A nanobody against ribosomal protein S8 from Chloropicon

The surface of Chloropicon ribosomal protein S8 that this binder covers is a helix together with neighbouring strands and loops, where aromatic and aliphatic side chains lie beside charged ones. The binder is a nanobody (VHH) of 119 residues. All structures and binding outcomes described here are computed predictions, not measurements.

Target sequence: MNTFSNFYSRVQNAQRLGDPLVSMPWTHKTWRLAIALKRLKYIEDFEISSKSEKSKGNFKKDFPKILLHLIPGGFSYLKQVSKPSRRVYRKAKDIKIHERPYGSFIVSTNLGLLSCQEAKTMNLGGEVLCEVY

Starting nanobody: QLQLQESGPGLVKPSETLSLTCTVSGGFSFSSTITWGWIRQPPGKGLEWIGHIYSLGLTEYEPSLENRVTISVDTSKNQFSLKLSSVTAADTAVYYCARQDYMKLELHRGQGTLVTVSS

In silico complex, binder last:
Amino acid sequence: MNTFSNFYSRVQNAQRLGDPLVSMPWTHKTWRLAIALKRLKYIEDFEISSKSEKSKGNFKKDFPKILLHLIPGGFSYLKQVSKPSRRVYRKAKDIKIHERPYGSFIVSTNLGLLSCQEAKTMNLGGEVLCEVY
Amino acid sequence: QLQLQESGPGLVKPSETLSLTCTVSGGFSFSSTITWGWIRQPPGKGLEWIGHIYSLGLTEYEPSLENRVTISVDTSKNQFSLKLSSVTAADTAVYYCARQDYMKLELHRGQGTLVTVSS
Repeated sequence: MNTFSNFYSRVQNAQRLGDPLVSMPWTHKTWRLAIALKRLKYIEDFEISSKSEKSKGNFKKDFPKILLHLIPGGFSYLKQVSKPSRRVYRKAKDIKIHERPYGSFIVSTNLGLLSCQEAKTMNLGGEVLCEVY
Repeated sequence: QLQLQESGPGLVKPSETLSLTCTVSGGFSFSSTITWGWIRQPPGKGLEWIGHIYSLGLTEYEPSLENRVTISVDTSKNQFSLKLSSVTAADTAVYYCARQDYMKLELHRGQGTLVTVSS
């Protein structure tokens, strides 16, 4: 199981239940996805917290938490696309704009996680991580 | 206006520690969406990410370097640093410090400094 699959299930379940907050372990991958969701206005905000900060030891013991602040109705669907068993990549020319005006595919590019609309406009391809609408 | 300036010795002996400092002017701050880090370019090769530091002092490093690298910060001096221990000739490169803004999708880096590992 990769870190993105646990993220999607937790966030989607919290949104479906109307929970305003969802917490999970911070990782580089969950952090980047939270940024993308906030930037694209699917969530209101997120926070990073840790009870113990160390100047070194990023591989050991200190897994800080990330807390997402959800928007009621901010999205109704969040599902993983690219999986470890079957990765999904698209060249910029092959990226399609999402059918729903407020929906998107989130694409991992060299500039970070972008909506499919942003990736196409910037002529960037990458791994299609998830779909949100 | 944001400026990043690398400083440190340009020549380091094999097996010693490479130590560089980045001095930031025009906005050294931490937020949940900004990283401060180091990249390098060995001669004739592409750019290589070394690592970066997040808010709360959290760090992430390139796996092949992680047992030799430390990135630290001194907010009172608007500086962050790179230490790379046990260097070899393979560590010769132009080293850049950088700020990545994931909300604005912006990368700012310094002019770079050549560090040569040589007897």

Residues are numbered sequentially along each chain, not by an antibody scheme. At the start, the binder's CDR1 lies against target Trp31, Ile35 and Phe46. CDR2 covers the area around target Trp26, His28 and Ile48, while CDR3 follows the helix from target Trp31 to Arg39. Each design makes one change to the template, meaning the best design so far.

T33N, in CDR1, ranks lower than the starting template. Binder Thr33 rests against target Ile35 and Phe46, whereas the asparagine variant cannot be placed on the target with confidence. A polar amide may be a poor match for these two hydrophobic side chains, and the change is dropped.

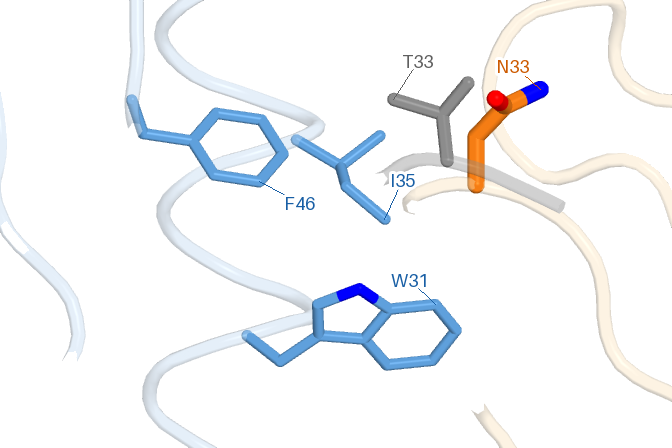
T33N is shown with target Trp31, Ile35 and Phe46, with the old side chain in gray, the new one in orange and target residues in blue. Throughout, dashed lines are the polar contacts of just the one model drawn; the text counts only contacts that most of the models share.

T59N, in CDR2, is predicted to be neutral. Neither threonine nor asparagine makes a lasting contact with the target from this position, so there seems to be little to gain or lose. The template keeps Thr59.

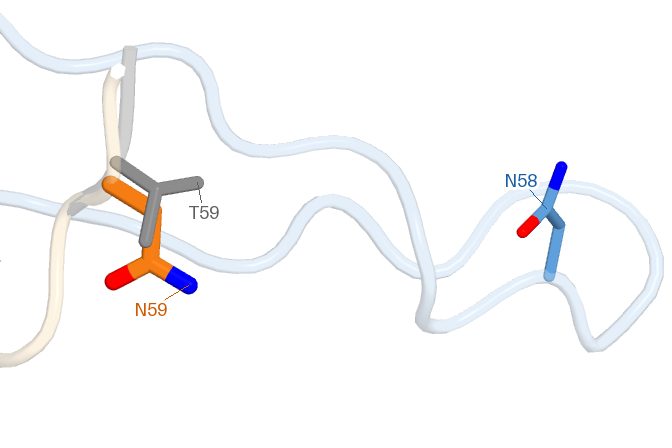
T59N is shown with target Asn58.

T33S comes out about level with the template. Serine keeps the hydroxyl of threonine but lacks its methyl group, and it touches target Ile35 without reaching Phe46. Binder Leu58 also loses contact with target Trp26. These losses appear to be tolerated, but the change is not adopted.

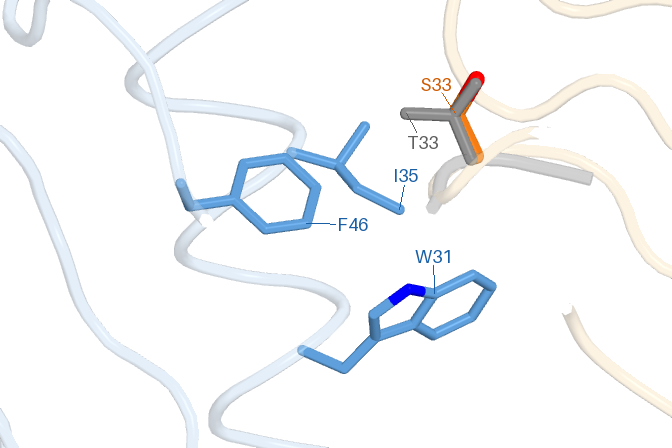
T33S is shown with target Trp31, Ile35 and Phe46.

T33V also ranks about the same as the template. Valine replaces the hydroxyl with a second methyl and, like serine, meets target Ile35 but not Phe46. Elsewhere, the hydrogen bond from binder Glu60 to target His28 disappears. Taken with the serine result, this suggests that neither the hydroxyl nor the methyl of binder Thr33 is essential. The template is unchanged.

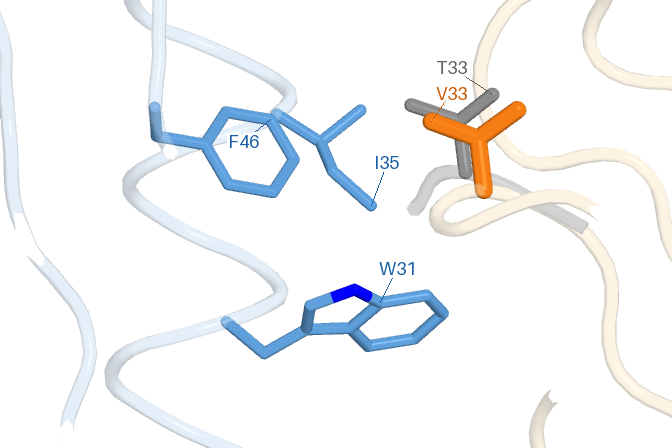
T33V is shown with target Trp31, Ile35 and Phe46.

S32K, in CDR1, is predicted to be beneficial. Binder Ser32 makes a backbone hydrogen bond to target Trp31 and lies against Phe46. Lysine retains both interactions, and adds a salt bridge with target Asp45 and a hydrogen bond to the backbone of target Phe46. Its long, positively charged side chain reaches partners that serine does not, which seems to outweigh sitting near the like charge of target Lys38. This design becomes the template.

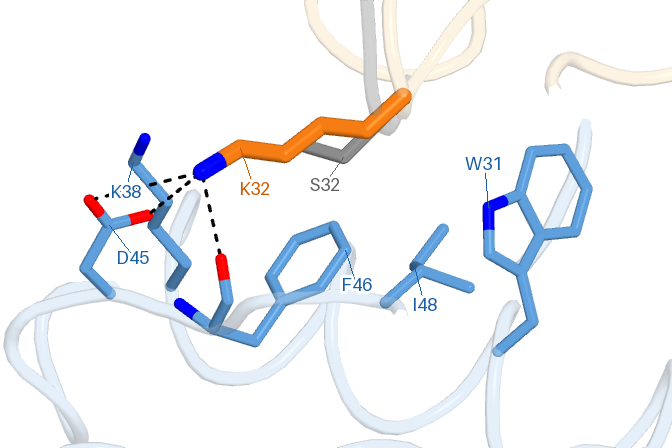
S32K is shown with target Trp31, Lys38, Asp45, Phe46 and Ile48.

L56G, in CDR2, leaves the ranking essentially unchanged. Binder Leu56 leans on target Ile48, and glycine, having no side chain, keeps no consistent contact. That hydrophobic contact therefore seems to contribute little. The template retains the leucine.

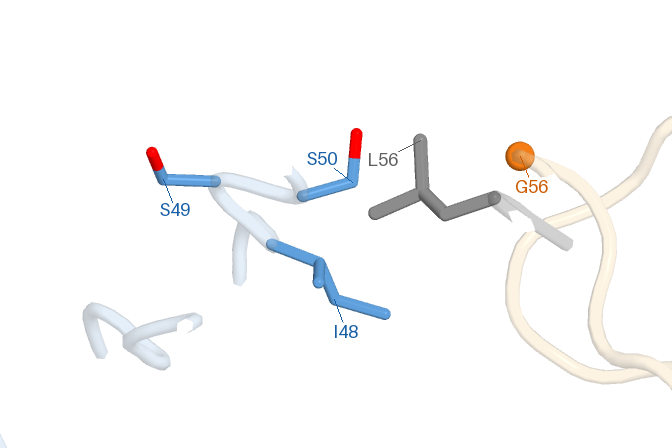
L56G is shown with target Ile48, Ser49 and Ser50.

H52T, also in CDR2, comes out far behind in the prediction. Binder His52 only grazes target His28, while threonine sits against it and forms a hydrogen bond. However, the nanobody now adopts a different pose. The histidine ring may help support the original arrangement, and a new local bond is no assurance of a better interface when the whole binder moves. The change is rejected.

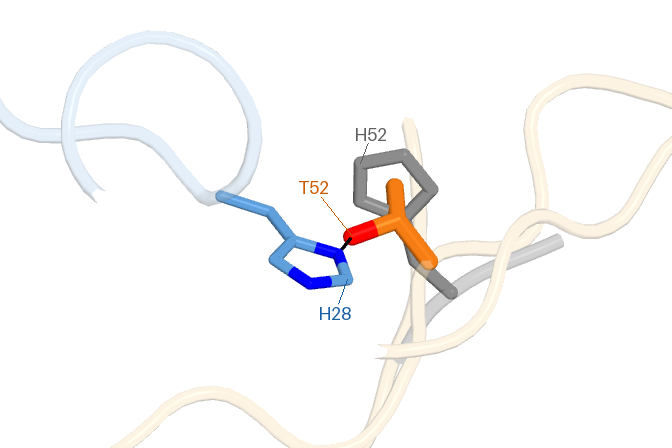
H52T is shown with target His28, with the old binder laid onto the new pose.

Y102F, in CDR3, is predicted to be strongly deleterious. Binder Tyr102 is seated against target Trp31, Ile35 and Gly112, but phenylalanine yields no reliable model of the complex. Only the hydroxyl is removed, so that group appears to matter, although the contacts show no hydrogen bond that would explain why. Tyrosine stays.

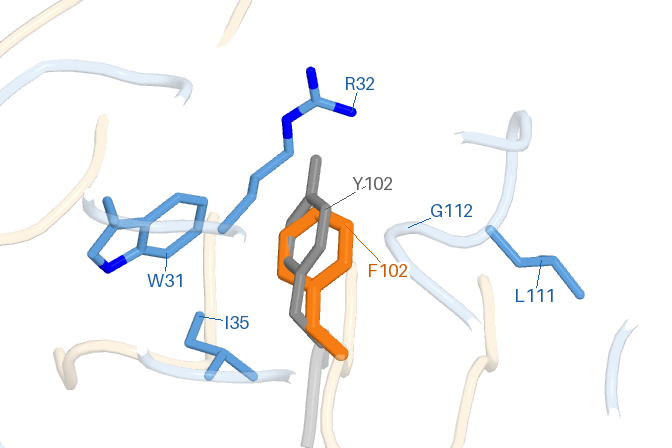
Y102F is laid onto the template's pose, with target Trp31, Arg32, Ile35, Leu111 and Gly112.

K32I ranks far lower than the template. The variant has no dependable placement, so its contacts cannot be read. Isoleucine is uncharged and branched near the backbone, and its side chain can supply neither the salt bridge to target Asp45 nor the hydrogen bond to the backbone of target Phe46. Since serine also lacks these bonds yet gives a defined pose, the branched shape may be a further problem. Lysine is retained.

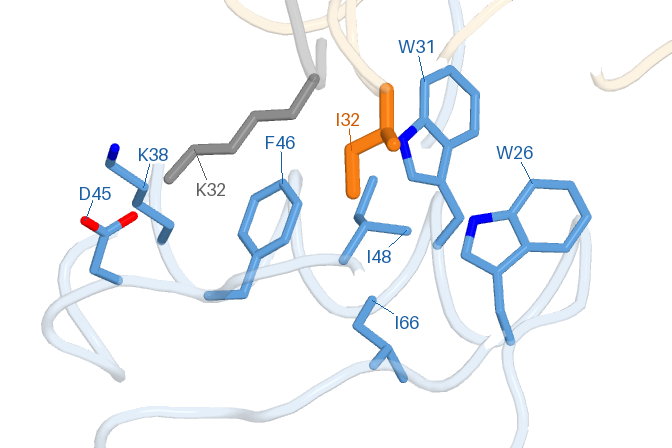
K32I is laid onto the template's pose, with target Trp26, Trp31, Lys38, Asp45, Phe46, Ile48 and Ile66.

T33Y comes out ahead in the prediction. Like threonine, tyrosine contacts both target Ile35 and Phe46, and it adds a hydrogen bond to target Lys38. The likely advantage is a ring that covers the hydrophobic patch while carrying a polar group out to its edge. Asparagine, serine and valine, tried before binder Lys32 was present, all lack this reach. The template now carries S32K and T33Y.

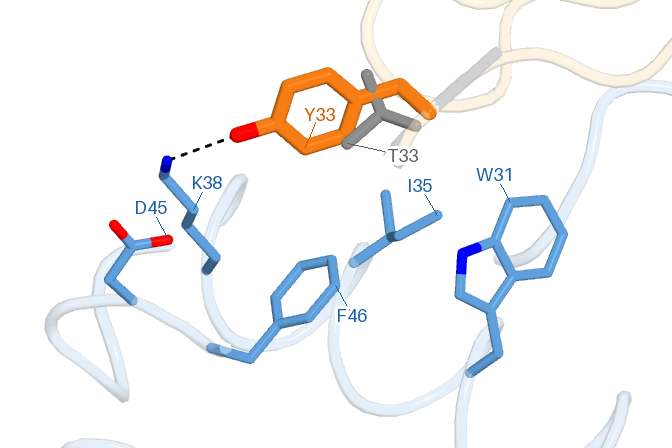
T33Y is shown with target Trp31, Ile35, Lys38, Asp45 and Phe46.

With Y102L, the design falls far behind the new template. Binder Tyr102 here touches target Trp31, Arg32, Ile35 and Gly112, of which leucine keeps only Trp31 and Ile35. The losses also spread: binder Thr35 leaves target Trp31, binder Leu58 leaves target Pro64, and binder Gln100 loses a hydrogen bond to the backbone of target Asn110. A shorter hydrophobic side chain seems unable to seat the nanobody as tyrosine does, and the change is discarded.

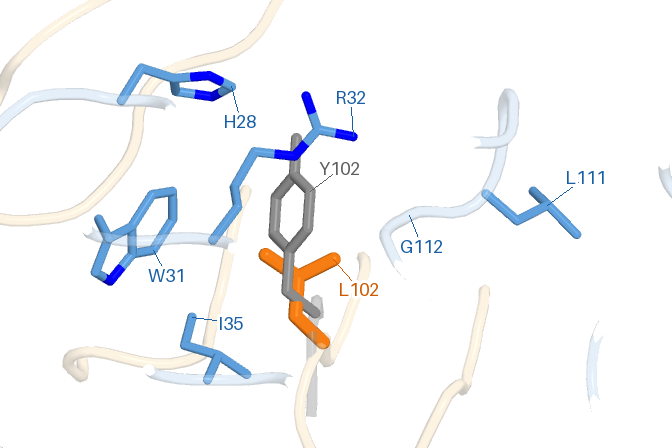
Y102L is shown with target His28, Trp31, Arg32, Ile35, Leu111 and Gly112.

F30M, in CDR1, ranks higher than the template. Neither side chain has a persistent contact with the target. Elsewhere, binder Tyr102 gains contact with target His28, and binder Glu60 loses its hydrogen bond to that same histidine. A flexible methionine might let the loop settle differently, but the contacts do not clearly explain the gain. F30M joins S32K and T33Y in the template.

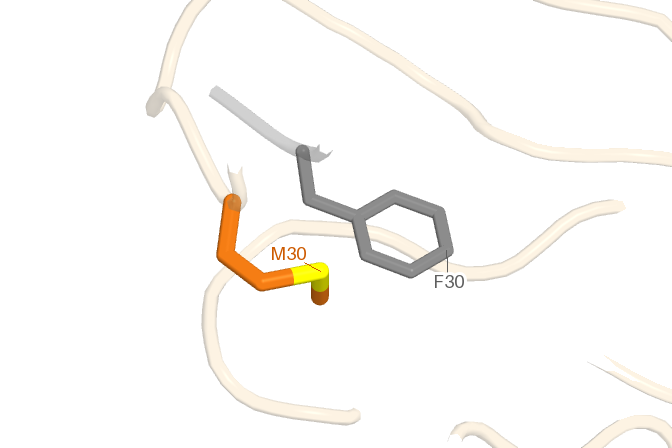
F30M is shown with no target residue close enough to be drawn.

K32S, which restores the starting residue, is predicted to be highly deleterious. Serine preserves the backbone hydrogen bond to target Trp31 and the contact with Phe46, but gives up the salt bridge to target Asp45 and the bond to the Phe46 backbone. In addition, binder Tyr33 loses target Lys38 and Phe46, and binder Tyr102 loses target His28. This suggests that the lysine helps position its neighbour as well as making bonds of its own, and it remains in the template.

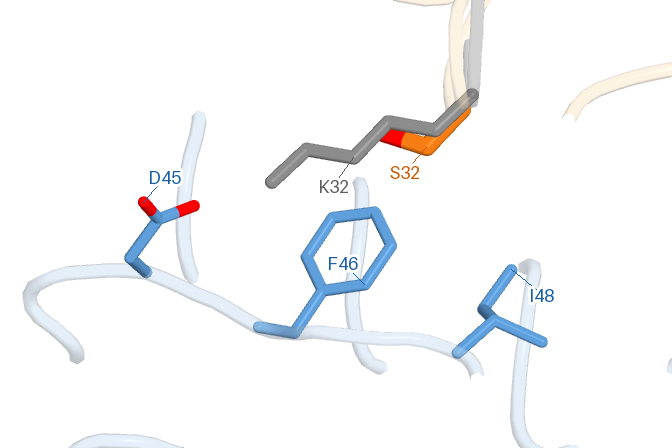
K32S is shown with target Asp45, Phe46 and Ile48.

Y102K ranks much lower. In the template, binder Tyr102 lies against target His28, Trp31, Arg32, Ile35 and Gly112, whereas with lysine the position of the nanobody is uncertain. A flexible, positive side chain is probably a poor substitute for a flat ring on a partly hydrophobic surface beside target Arg32. The change is not kept.

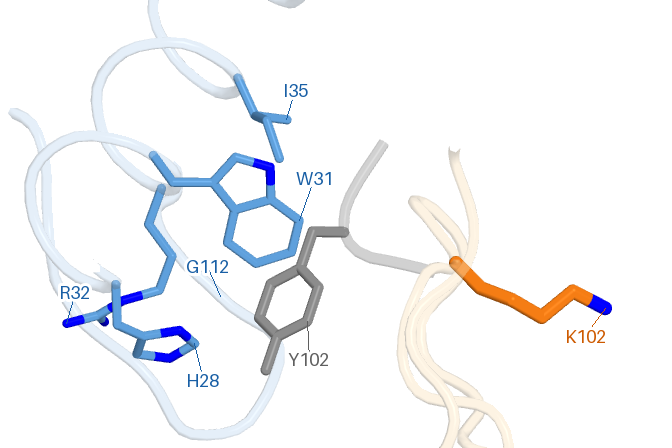
Y102K is laid onto the template's pose, with target His28, Trp31, Arg32, Ile35 and Gly112.

For I34T, in CDR1, the prediction is neutral. Both isoleucine and threonine only brush target Trp31. Binder Tyr102 loses its contact with target His28 at no evident cost, which cautions against crediting that contact for the effect of F30M. The template keeps Ile34.

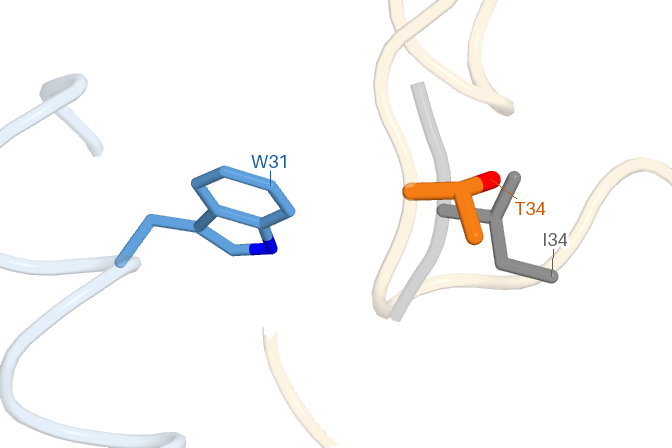
I34T is shown with target Trp31.

E60Q, in CDR2, comes out far behind. Binder Glu60 rests against target His28, and glutamine, similar in size but uncharged, gives no trustworthy pose. The negative charge may be what counts, perhaps through attraction to the histidine or nearby basic residues. A hydrogen bond to target His28 is an unlikely explanation, since the template already lacks it. Glutamate stays.

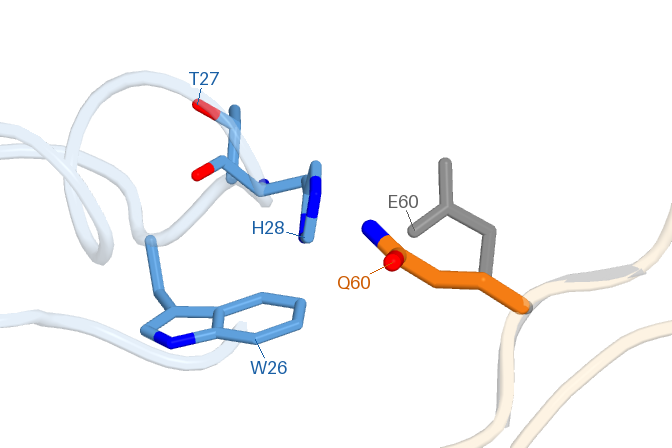
E60Q is laid onto the template's pose, with target Trp26, Thr27 and His28.

Y102L, now made on the template containing F30M, again ranks far lower. Leucine holds on to target Trp31 and Ile35 but misses His28, Arg32 and Gly112, and binder Met103 loses contact with target Ile35. The same outcome on two templates supports the view that this position needs the broader coverage of tyrosine. The template stands.

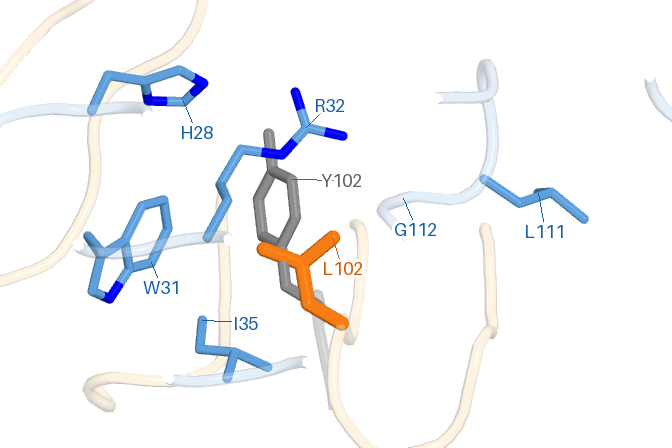
Y102L is shown with target His28, Trp31, Arg32, Ile35, Leu111 and Gly112.

The best design overall carries F30M, S32K and T33Y. It ranks far higher than the starting nanobody, and its interface is predicted with confidence.

Final nanobody: QLQLQESGPGLVKPSETLSLTCTVSGGFSMSKYITWGWIRQPPGKGLEWIGHIYSLGLTEYEPSLENRVTISVDTSKNQFSLKLSSVTAADTAVYYCARQDYMKLELHRGQGTLVTVSS

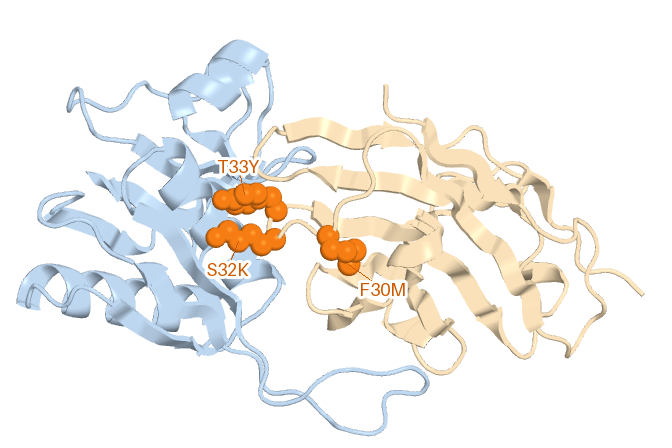
The whole final complex is shown with the target in pale blue, the binder in pale orange and the side chains that differ from the start as orange spheres.

The predictions favor a binder that covers the hydrophobic surface of target Trp31, Ile35 and Phe46 and makes polar bonds at its rim. In CDR1, they favor lysine at position 32 to reach target Asp45 and the Phe46 backbone, and tyrosine at 33 to span the patch and bond to target Lys38. Methionine is preferred to phenylalanine at binder position 30, apparently for indirect reasons. CDR3 does best with tyrosine at 102, both ring and hydroxyl, and CDR2 with His52 and a negatively charged Glu60 near target His28. Binder Thr35, Tyr54, Leu58, Met103 and Leu105 complete the modelled interface but are untested, while positions 34, 56 and 59 tolerate the one change tried at each.

The changes to avoid, by these predictions, are serine or isoleucine at binder position 32, asparagine at 33, threonine at 52, glutamine at 60, and phenylalanine, leucine or lysine at 102. At positions 60 and 102, even a chemically conservative replacement is predicted to be very costly.